The target is a putative 5'(3')-deoxyribonucleotidase from Pseudomonadota.

Target sequence: MARRVFVDMDGVIVDFAAYMQSSGLTAAEIKRQPGAYLAMPPIDGALEAVRSVVDLGFEVWIATKPPTGIAYAYADKAAWIFQHLPELERRLIITHDKGLLGDAGDYLCDDRPHRANCANFPGTLLAFVDGFHWPQALAVLRGVKQAE

Starting minibinder sequence: MTESELKEKFGKEYKKYLKKIFKILKKNKYSEDNDDLVWEEIKEVKKELLKKLKDNKDEANFLFSIIVKDAFKEYNEKVEEEEEENN

The two are predicted to dock like this:
């Protein structure tokens, strides 16, 4: 039985902070700039980490909340996945409520656990906050597979 | 280590810091309007937990995720109960 891992974009696989630094734009300006979300670089090692989660035997989904009401941000985030993780082009979920996703056996990787109703995610939250990143998340997920 | 095993091993820390985060949410009347400010206060609680469990940092990080999720869930349930009582 393949367990699901839901993976956030910003701060988990997309380096929003690096784009903010290189562009000189504030977060508010970026959210209103067509093409900005598509232009953001991947976080170093994150694409490889996502592919490692797939290789471990998990069913991987991208789960992302765009800025509300900014339609081109929705399209840009989809285009980002098409460009960087094309093997997941049919595994993209755009939602404002991550509590609607998954079940008790699933995992959510998210750096903003206080947003998008992550508190009501039925499974296990892997909060990518201060000192917890892909190396730690992979260690957890490998441990899950070894125990099976 | 599973979520249940972490709660068993660090049961005292789980209860203590769950209560702390819940109090922060309640004191501030947490909402989308103040979520970033309240979140910064919650991250200070994480620093305390990591210092307390300095010899188990990876487990402490995972435990923090569990605590935060449970605290927000408990807070949301409390708000819903108060709304129902007022209707």
């Amino acid at each position: 039985m393949a367990r699901r891992v839901f993976v956030d974009m910003d701060g988990v696989i997309v380096d929003f902070a690096a784009y903010m630094q290189s562009s000189g734009l504030t977060a508010a300006e970026i959210k209103r700039q067509p093409g900005a979300y598509l232009a953001m670089p991947p976080i170093d090692g994150a694409l490889e980490a996502v592919r490692s989660v797939v290789d471990l035997g998990f069913e991987v989904w991208i789960a992302t909340k765009p800025p509300t009401g900014i339609a081109y941000a929705y399209a840009d985030k989809a285009a980002w996945i098409f460009q960087h993780l094309p093997e997941l082009e049919r595994r993209l979920i755009i939602t404002h409520d991550k509590g609607l996703l998954g079940d008790a056996g699933d995992y959510l990787c998210d750096d903003r656990p206080h947003r998008a109703n992550c508190a009501n995610f039925p499974g296990t939250l892997l909060a990518f906050v201060d000192g917890f990143h892909w190396p730690q998340a992979l260690a957890v997920l490998r441990g899950v597979k070894q125990a099976e | 280590m599973t979520e249940s095993e972490l709660k068993e091993k660090f049961g005292k820390e789980y209860k203590k810091y769950l209560k702390k985060i819940f109090k922060i949410l309640k004191k501030n009347k947490y909402s989308e309007d103040n979520d970033d400010l309240v979140w910064e206060e919650i991250k200070e609680v994480k620093k305390e937990l990591l210092k307390k469990l300095k010899d188990n940092k990876d487990e402490a990080n995972f435990l923090f995720s569990i605590i935060v999720k449970d605290a927000f869930k408990e807070y949301n349930e409390k708000v819903e109960e108060e709304e129902e009582e007022n209707n």

All structures and binding outcomes described here are computational predictions, and none has been measured.

Step 1. What does Y30→F do in a loop of the binder?

Result: The mutant is predicted to bind more tightly and becomes the template, the design on which further mutations are made and judged. Y30 hydrogen-bonds to the backbone of target H114. F30, lacking the hydroxyl, packs against that histidine instead, and binder D36 gains a hydrogen bond to it. A plain aromatic ring seems sufficient here, with a nearby residue supplying the polar contact.

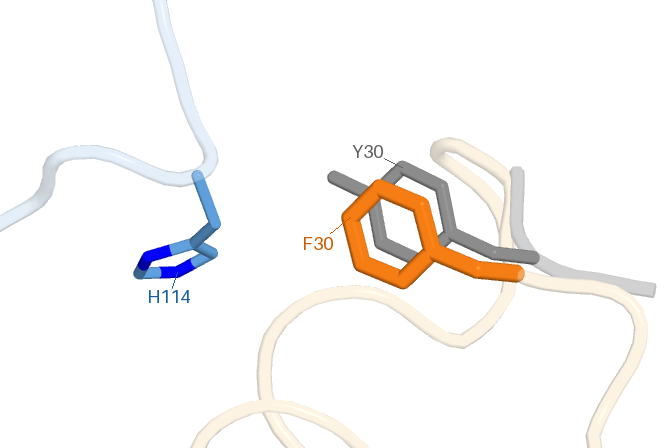
Y30→F beside target H114, with the old side chain in gray, the new one in orange and the target in blue. Here and below, any dashes link polar atoms that lie close in one sampled model; the text counts only contacts that most of the models share.

Step 2. How does K69→V, in binder helix 4, fare?

Result: It comes out far behind in the prediction, so the template stands. K69 lies against target A119, F121 and L125 and hydrogen-bonds to the backbone of F121 and G123. The mutant cannot be placed reliably on the target, probably because valine has neither the reach of lysine nor its amino group.

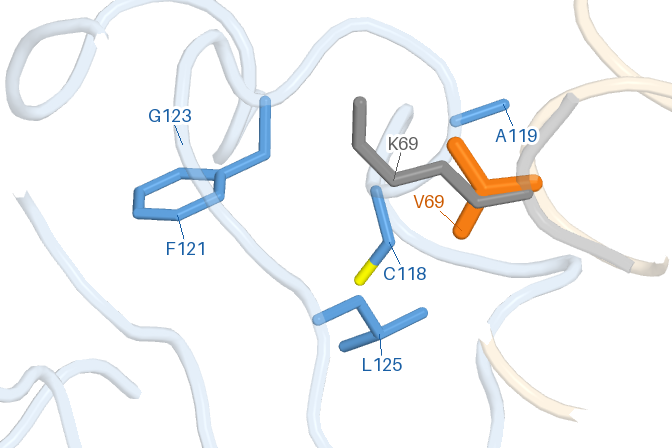
K69→V with target C118, A119, F121, G123 and L125.

Step 3. What follows from N61→T in the same helix?

Result: Binding is predicted to be much weaker, and the mutation is dropped. Binder N61 hydrogen-bonds to the backbone of target G131 and rests against F132. With threonine, no dependable bound arrangement emerges. Although also polar, this shorter, branched side chain may be unable to reproduce the fit of the amide.

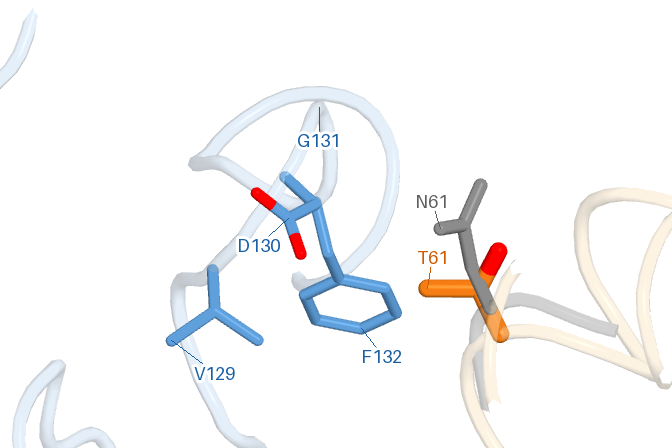
N61→T near target V129, D130, G131 and F132.

Step 4. What happens when binder helix 4 takes F62→M/F72→Y?

Result: The pair is far inferior by the score and is set aside. Binder F62 covers target T124, L126 and V140, while binder F72 leans on target H114. One mutation swaps a ring for a flexible chain, and the other adds a hydroxyl. The modelled complex becomes uncertain, and this step cannot divide the blame between them.

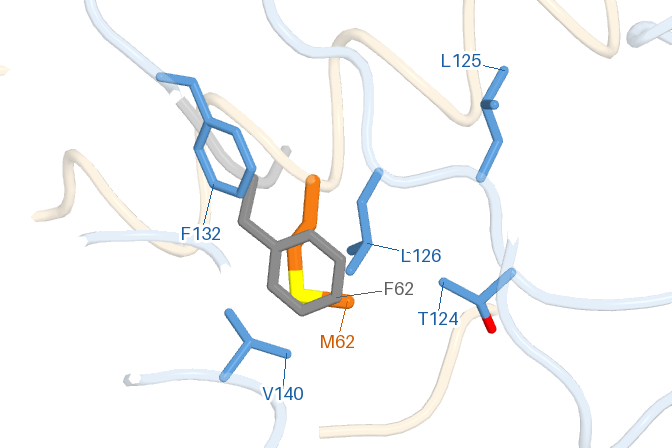
F62→M among target T124, L125, L126, F132 and V140.

Step 5. How does the binder respond to V68→E, also in helix 4?

Result: The mutation is predicted to be severely damaging, and valine stays. Binder V68 only grazes target P113 and L125, yet the glutamate version has no convincing position on the target. A likely reason is that it brings a longer, charged side chain next to nonpolar residues that cannot offset the charge.

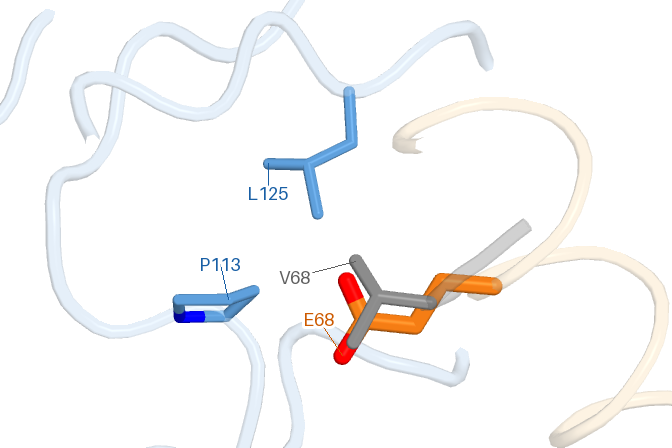
V68→E next to target P113 and L125.

Step 6. What is the effect of K46→Y in binder helix 3?

Result: This design is predicted to bind more weakly and is not kept. K46 packs against target V129 and D130 and hydrogen-bonds to the backbone of both. Tyrosine keeps the packing without those bonds, which suggests that the amino group matters. Elsewhere, binder N61 gains a hydrogen bond to the backbone of target A127, but binder W39 and S65 lose their packing against target V129 and A127, respectively.

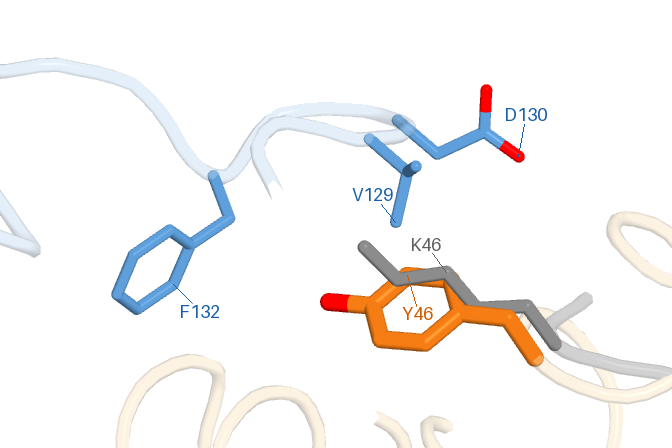
K46→Y with target V129, D130 and F132.

Step 7. Where does F72→W, in helix 4, leave the binder?

Result: It falls far behind the template in the prediction, so F72 remains. The phenyl ring sits against target H114, whereas the tryptophan version yields no trustworthy complex. Being aromatic is apparently not enough, and the larger double ring may not fit this spot.

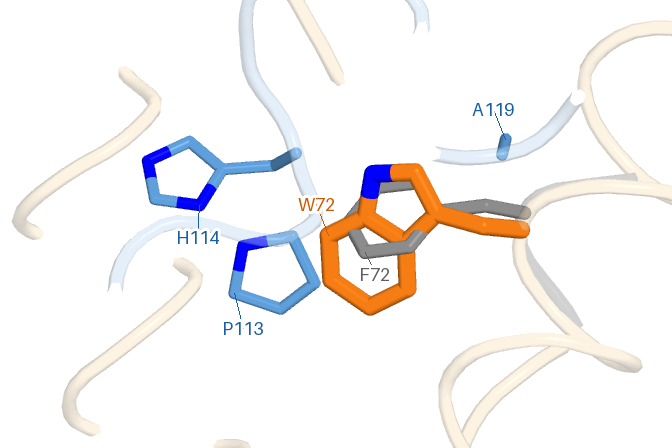
F72→W beside target P113, H114 and A119.

Step 8. What does F62→T do in binder helix 4?

Result: Much weaker binding is predicted, and the template is unchanged. Threonine removes the ring that spans target T124, L126 and V140, and the placement of the binder becomes unreliable. This largely nonpolar patch seems to need a broad hydrophobic partner, a reading also consistent with the methionine-containing pair in step 4.

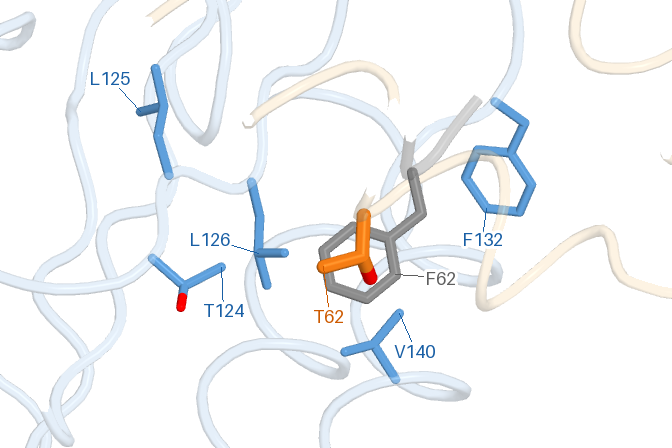
F62→T among target T124, L125, L126, F132 and V140.

Step 9. What comes of T2→N/E3→S at the binder's N terminus?

Result: The pair is superior by the score, and both mutations enter the template. Binder position 2, in a loop, makes no lasting contact with the target before or after. E3, in helix 1, just brushes target T124, and S3 has no steady partner there. The contacts do not explain the gain, and neither mutation can be credited alone.

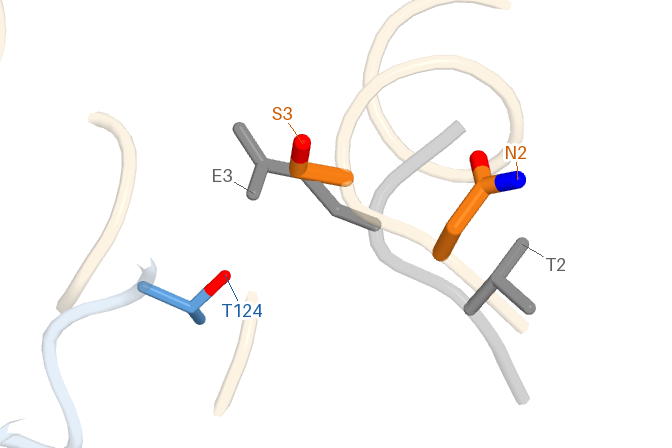
T2→N/E3→S with target T124.

Step 10. How does W39→G, in binder helix 3, turn out?

Result: It is predicted to be highly damaging and is discarded. W39 packs against target P113, H114 and V129, bridging two loop segments. Glycine leaves no side chain to do this and tends to destabilize helices. Either effect could explain why the prediction settles on no clear binding mode.

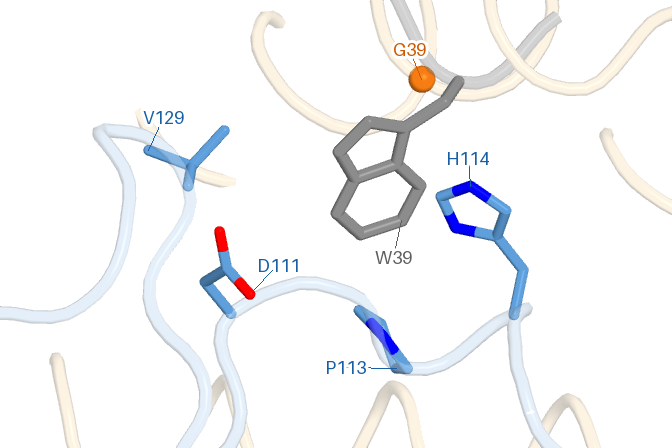
W39→G with target D111, P113, H114 and V129.

Step 11. What happens with S65→V in binder helix 4?

Result: The design is far inferior by the score, so serine is retained. Binder S65 hydrogen-bonds to the backbone of target A127, and the valine version cannot be positioned with confidence. Valine has no hydroxyl and adds branched bulk, which plausibly suits it poorly to a site so close to the target's main chain.

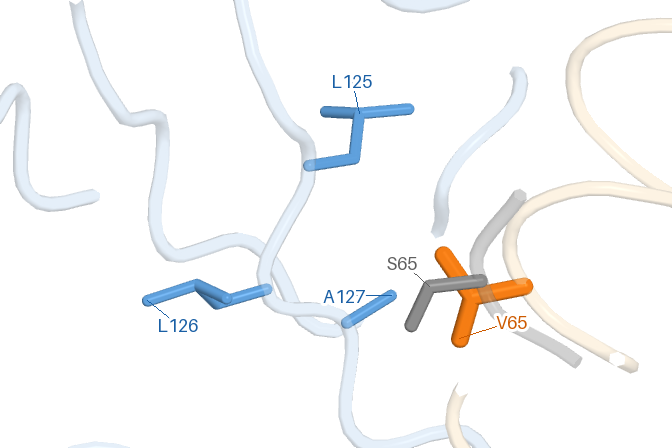
S65→V alongside target L125, L126 and A127.

Step 12. And what of F64→K, one residue earlier in the binder?

Result: The mutant is predicted to bind much more weakly and goes no further. F64 has no persistent target contact in this template, so contacts do not explain why lysine leaves the complex unresolved. The ring might support the packing of the binder's own helices, but that is conjecture.

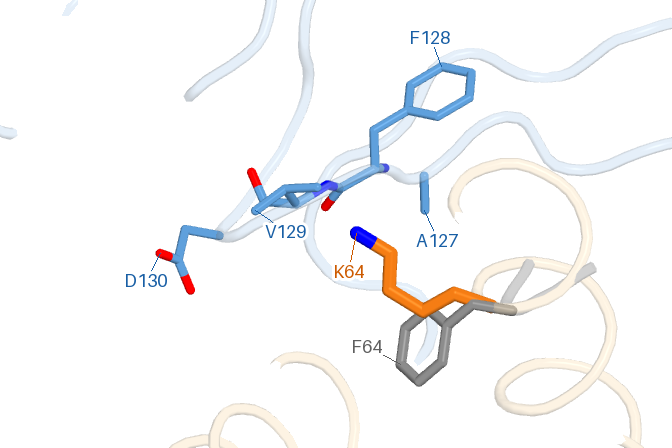
F64→K near target A127, F128, V129 and D130.

Step 13. How does K43→Q, in binder helix 3, compare with the template?

Result: It comes out behind in the prediction, and K43 stays. Lysine lies against target V129, which glutamine hardly reaches. Binder K46 picks up packing on that valine, without making up the difference. The long hydrocarbon stem of K43 seems to be its useful feature here.

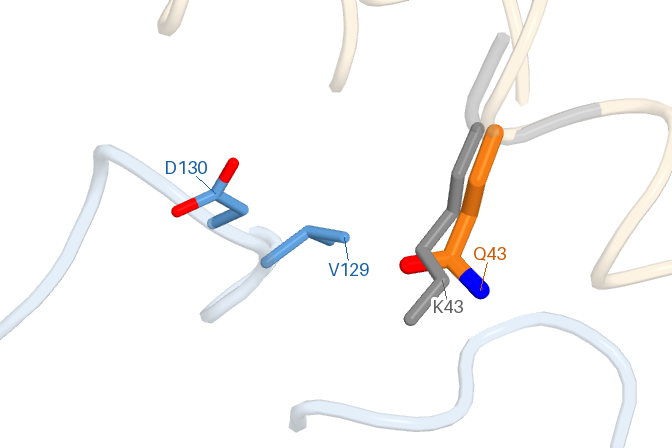
K43→Q beside target V129 and D130.

Step 14. What does W39→T/F64→L do across binder helices 3 and 4?

Result: The combination is predicted to be very damaging, and neither mutation is kept. No credible bound structure is found. Threonine is probably too small to cover target P113, H114 and V129 as W39 does, in line with step 10. However, binder F64 changes too, and despite its lack of steady target contact, its share of the loss is unknown.

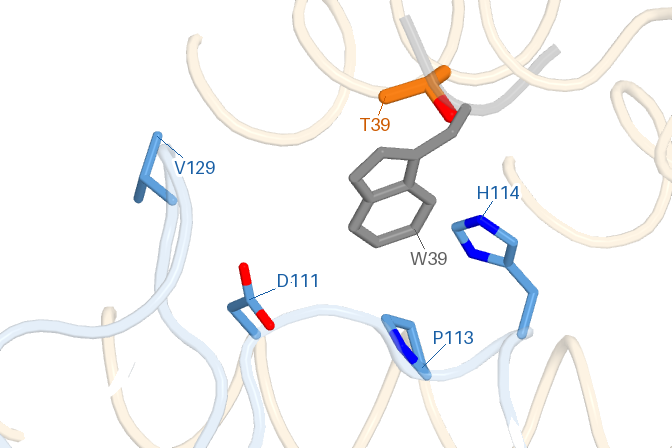
W39→T with target D111, P113, H114 and V129.

Step 15. What is the outcome of N61→F in binder helix 4?

Result: By the score it is far inferior, and the template holds. N61 rests against target F132 in this template, and phenylalanine touches both G131 and F132, while binder K69 loses its packing against target F121. Wider contact at one position thus need not help. The bulky ring may shift how the helix sits, though these modest contact changes do not fully explain so large a drop.

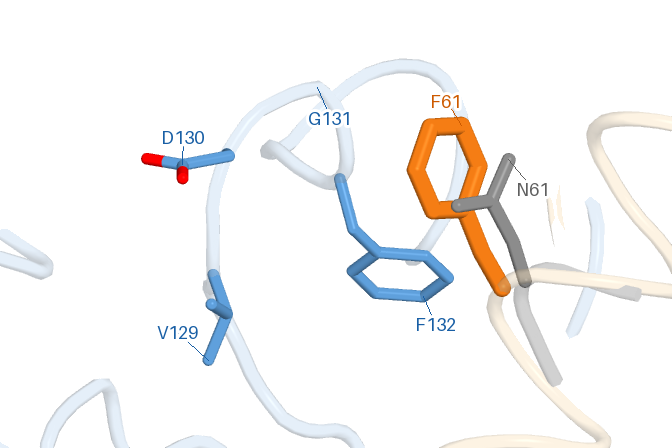
N61→F near target V129, D130, G131 and F132.

Step 16. What follows from W39→F in binder helix 3?

Result: The mutation is predicted to be advantageous and joins the template. F39 keeps the contacts with target P113, H114 and V129 and adds R112. Binder D35 gains a hydrogen bond to target H114, and binder I42 and K43 gain packing against target V129 and D130, respectively. In exchange, binder D36 loses its salt bridge to target R115, and binder K46 loses its hydrogen bonds to the backbone of target V129 and D130. The smaller ring may let helix 3 settle differently while preserving an aromatic face that glycine and threonine lack.

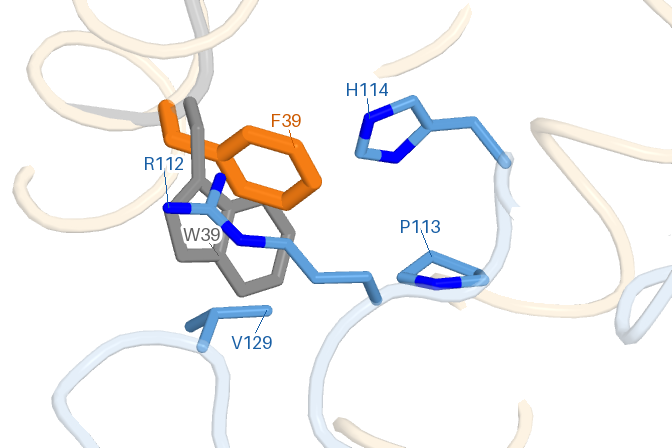
W39→F with target R112, P113, H114 and V129, the old binder superimposed on the new pose.

Step 17. How does E32→D, in a binder loop, fare?

Result: It is predicted to be tolerated, with essentially no change, and the template keeps E32. Both acids only skim target H114 and R115, although binder F39 loses its packing against target R112 in the mutant. Shortening a peripheral side chain while keeping its charge appears to matter little.

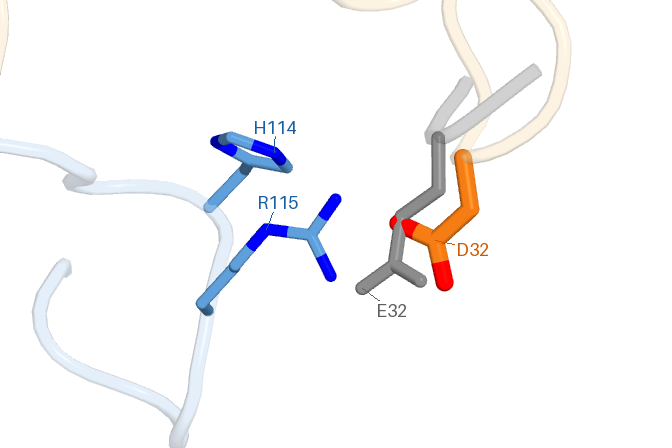
E32→D near target H114 and R115.

Step 18. What happens with D35→A/N61→D, in binder helices 3 and 4?

Result: The pair is predicted to bind more weakly and is not adopted. D35 packs against and hydrogen-bonds to target H114 and forms a salt bridge with R115, whereas alanine retains only a faint touch on H114. D61 keeps the packing that N61 now makes against target F128 and Q136, and adds a hydrogen bond to Q136. Binder E32 gains a hydrogen bond to target H114, and binder S65 switches its backbone partner from target L125 to F128. Losing the D35 contacts is a plausible cause, but the new charge at position 61 may also contribute.

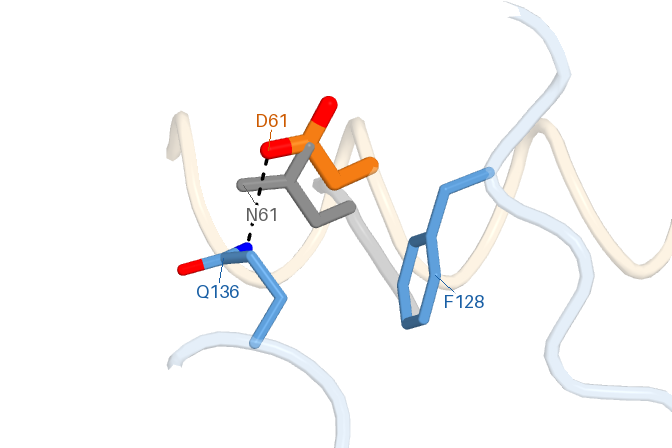
N61→D beside target F128 and Q136.

The best design overall is the template from step 16, which carries T2→N/E3→S/Y30→F/W39→F. It comes out far ahead of the starting binder in the prediction, and its interface is modelled with confidence.

Final sequence: MNSSELKEKFGKEYKKYLKKIFKILKKNKFSEDNDDLVFEEIKEVKKELLKKLKDNKDEANFLFSIIVKDAFKEYNEKVEEEEEENN

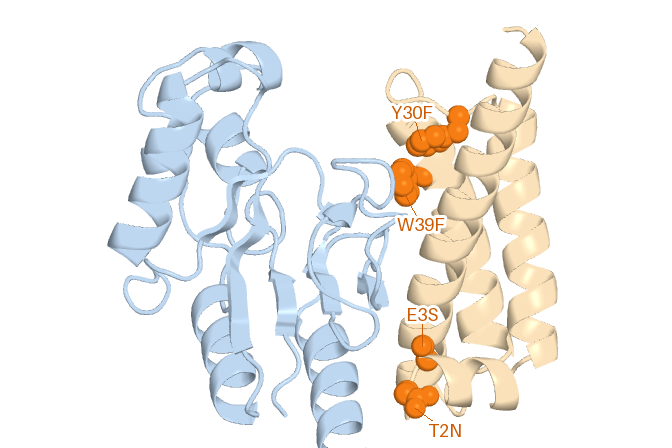
The whole final complex, with the target in pale blue, the binder in pale orange and the side chains that differ from the start as orange spheres.

Against this target, the predictions favor a binder that presents helices 3 and 4, with phenyl rings at several packing sites. Binder F30, F39 and F72 gather around target H114, with F39 also reaching V129, and binder F62 covers target T124, L126 and V140. Phenylalanine is preferred to tyrosine at position 30 and to tryptophan at 39 and 72. Binder I42, F64 and V68 add nonpolar contact with target V129 in the final model, as does the stem of K43.

The favored polar residues often reach the target's backbone. In the final model, the small binder S65 bonds to target L125, the long K69 to target F121 and G123, and K46 to target F128, while also forming a salt bridge with D130. Asparagine at binder position 61 is preferred to threonine or phenylalanine. An acid at binder position 35, facing target H114 and R115, looks useful, although it is never changed alone.

The predictions argue against replacing the binder's rings at 39 or 62 with small residues, introducing lysine at 64 or glutamate at 68, putting valine at 65, and giving up the lysines at 43, 46 or 69. They leave more room for variation at the binder's N terminus and for a conservative swap at position 32.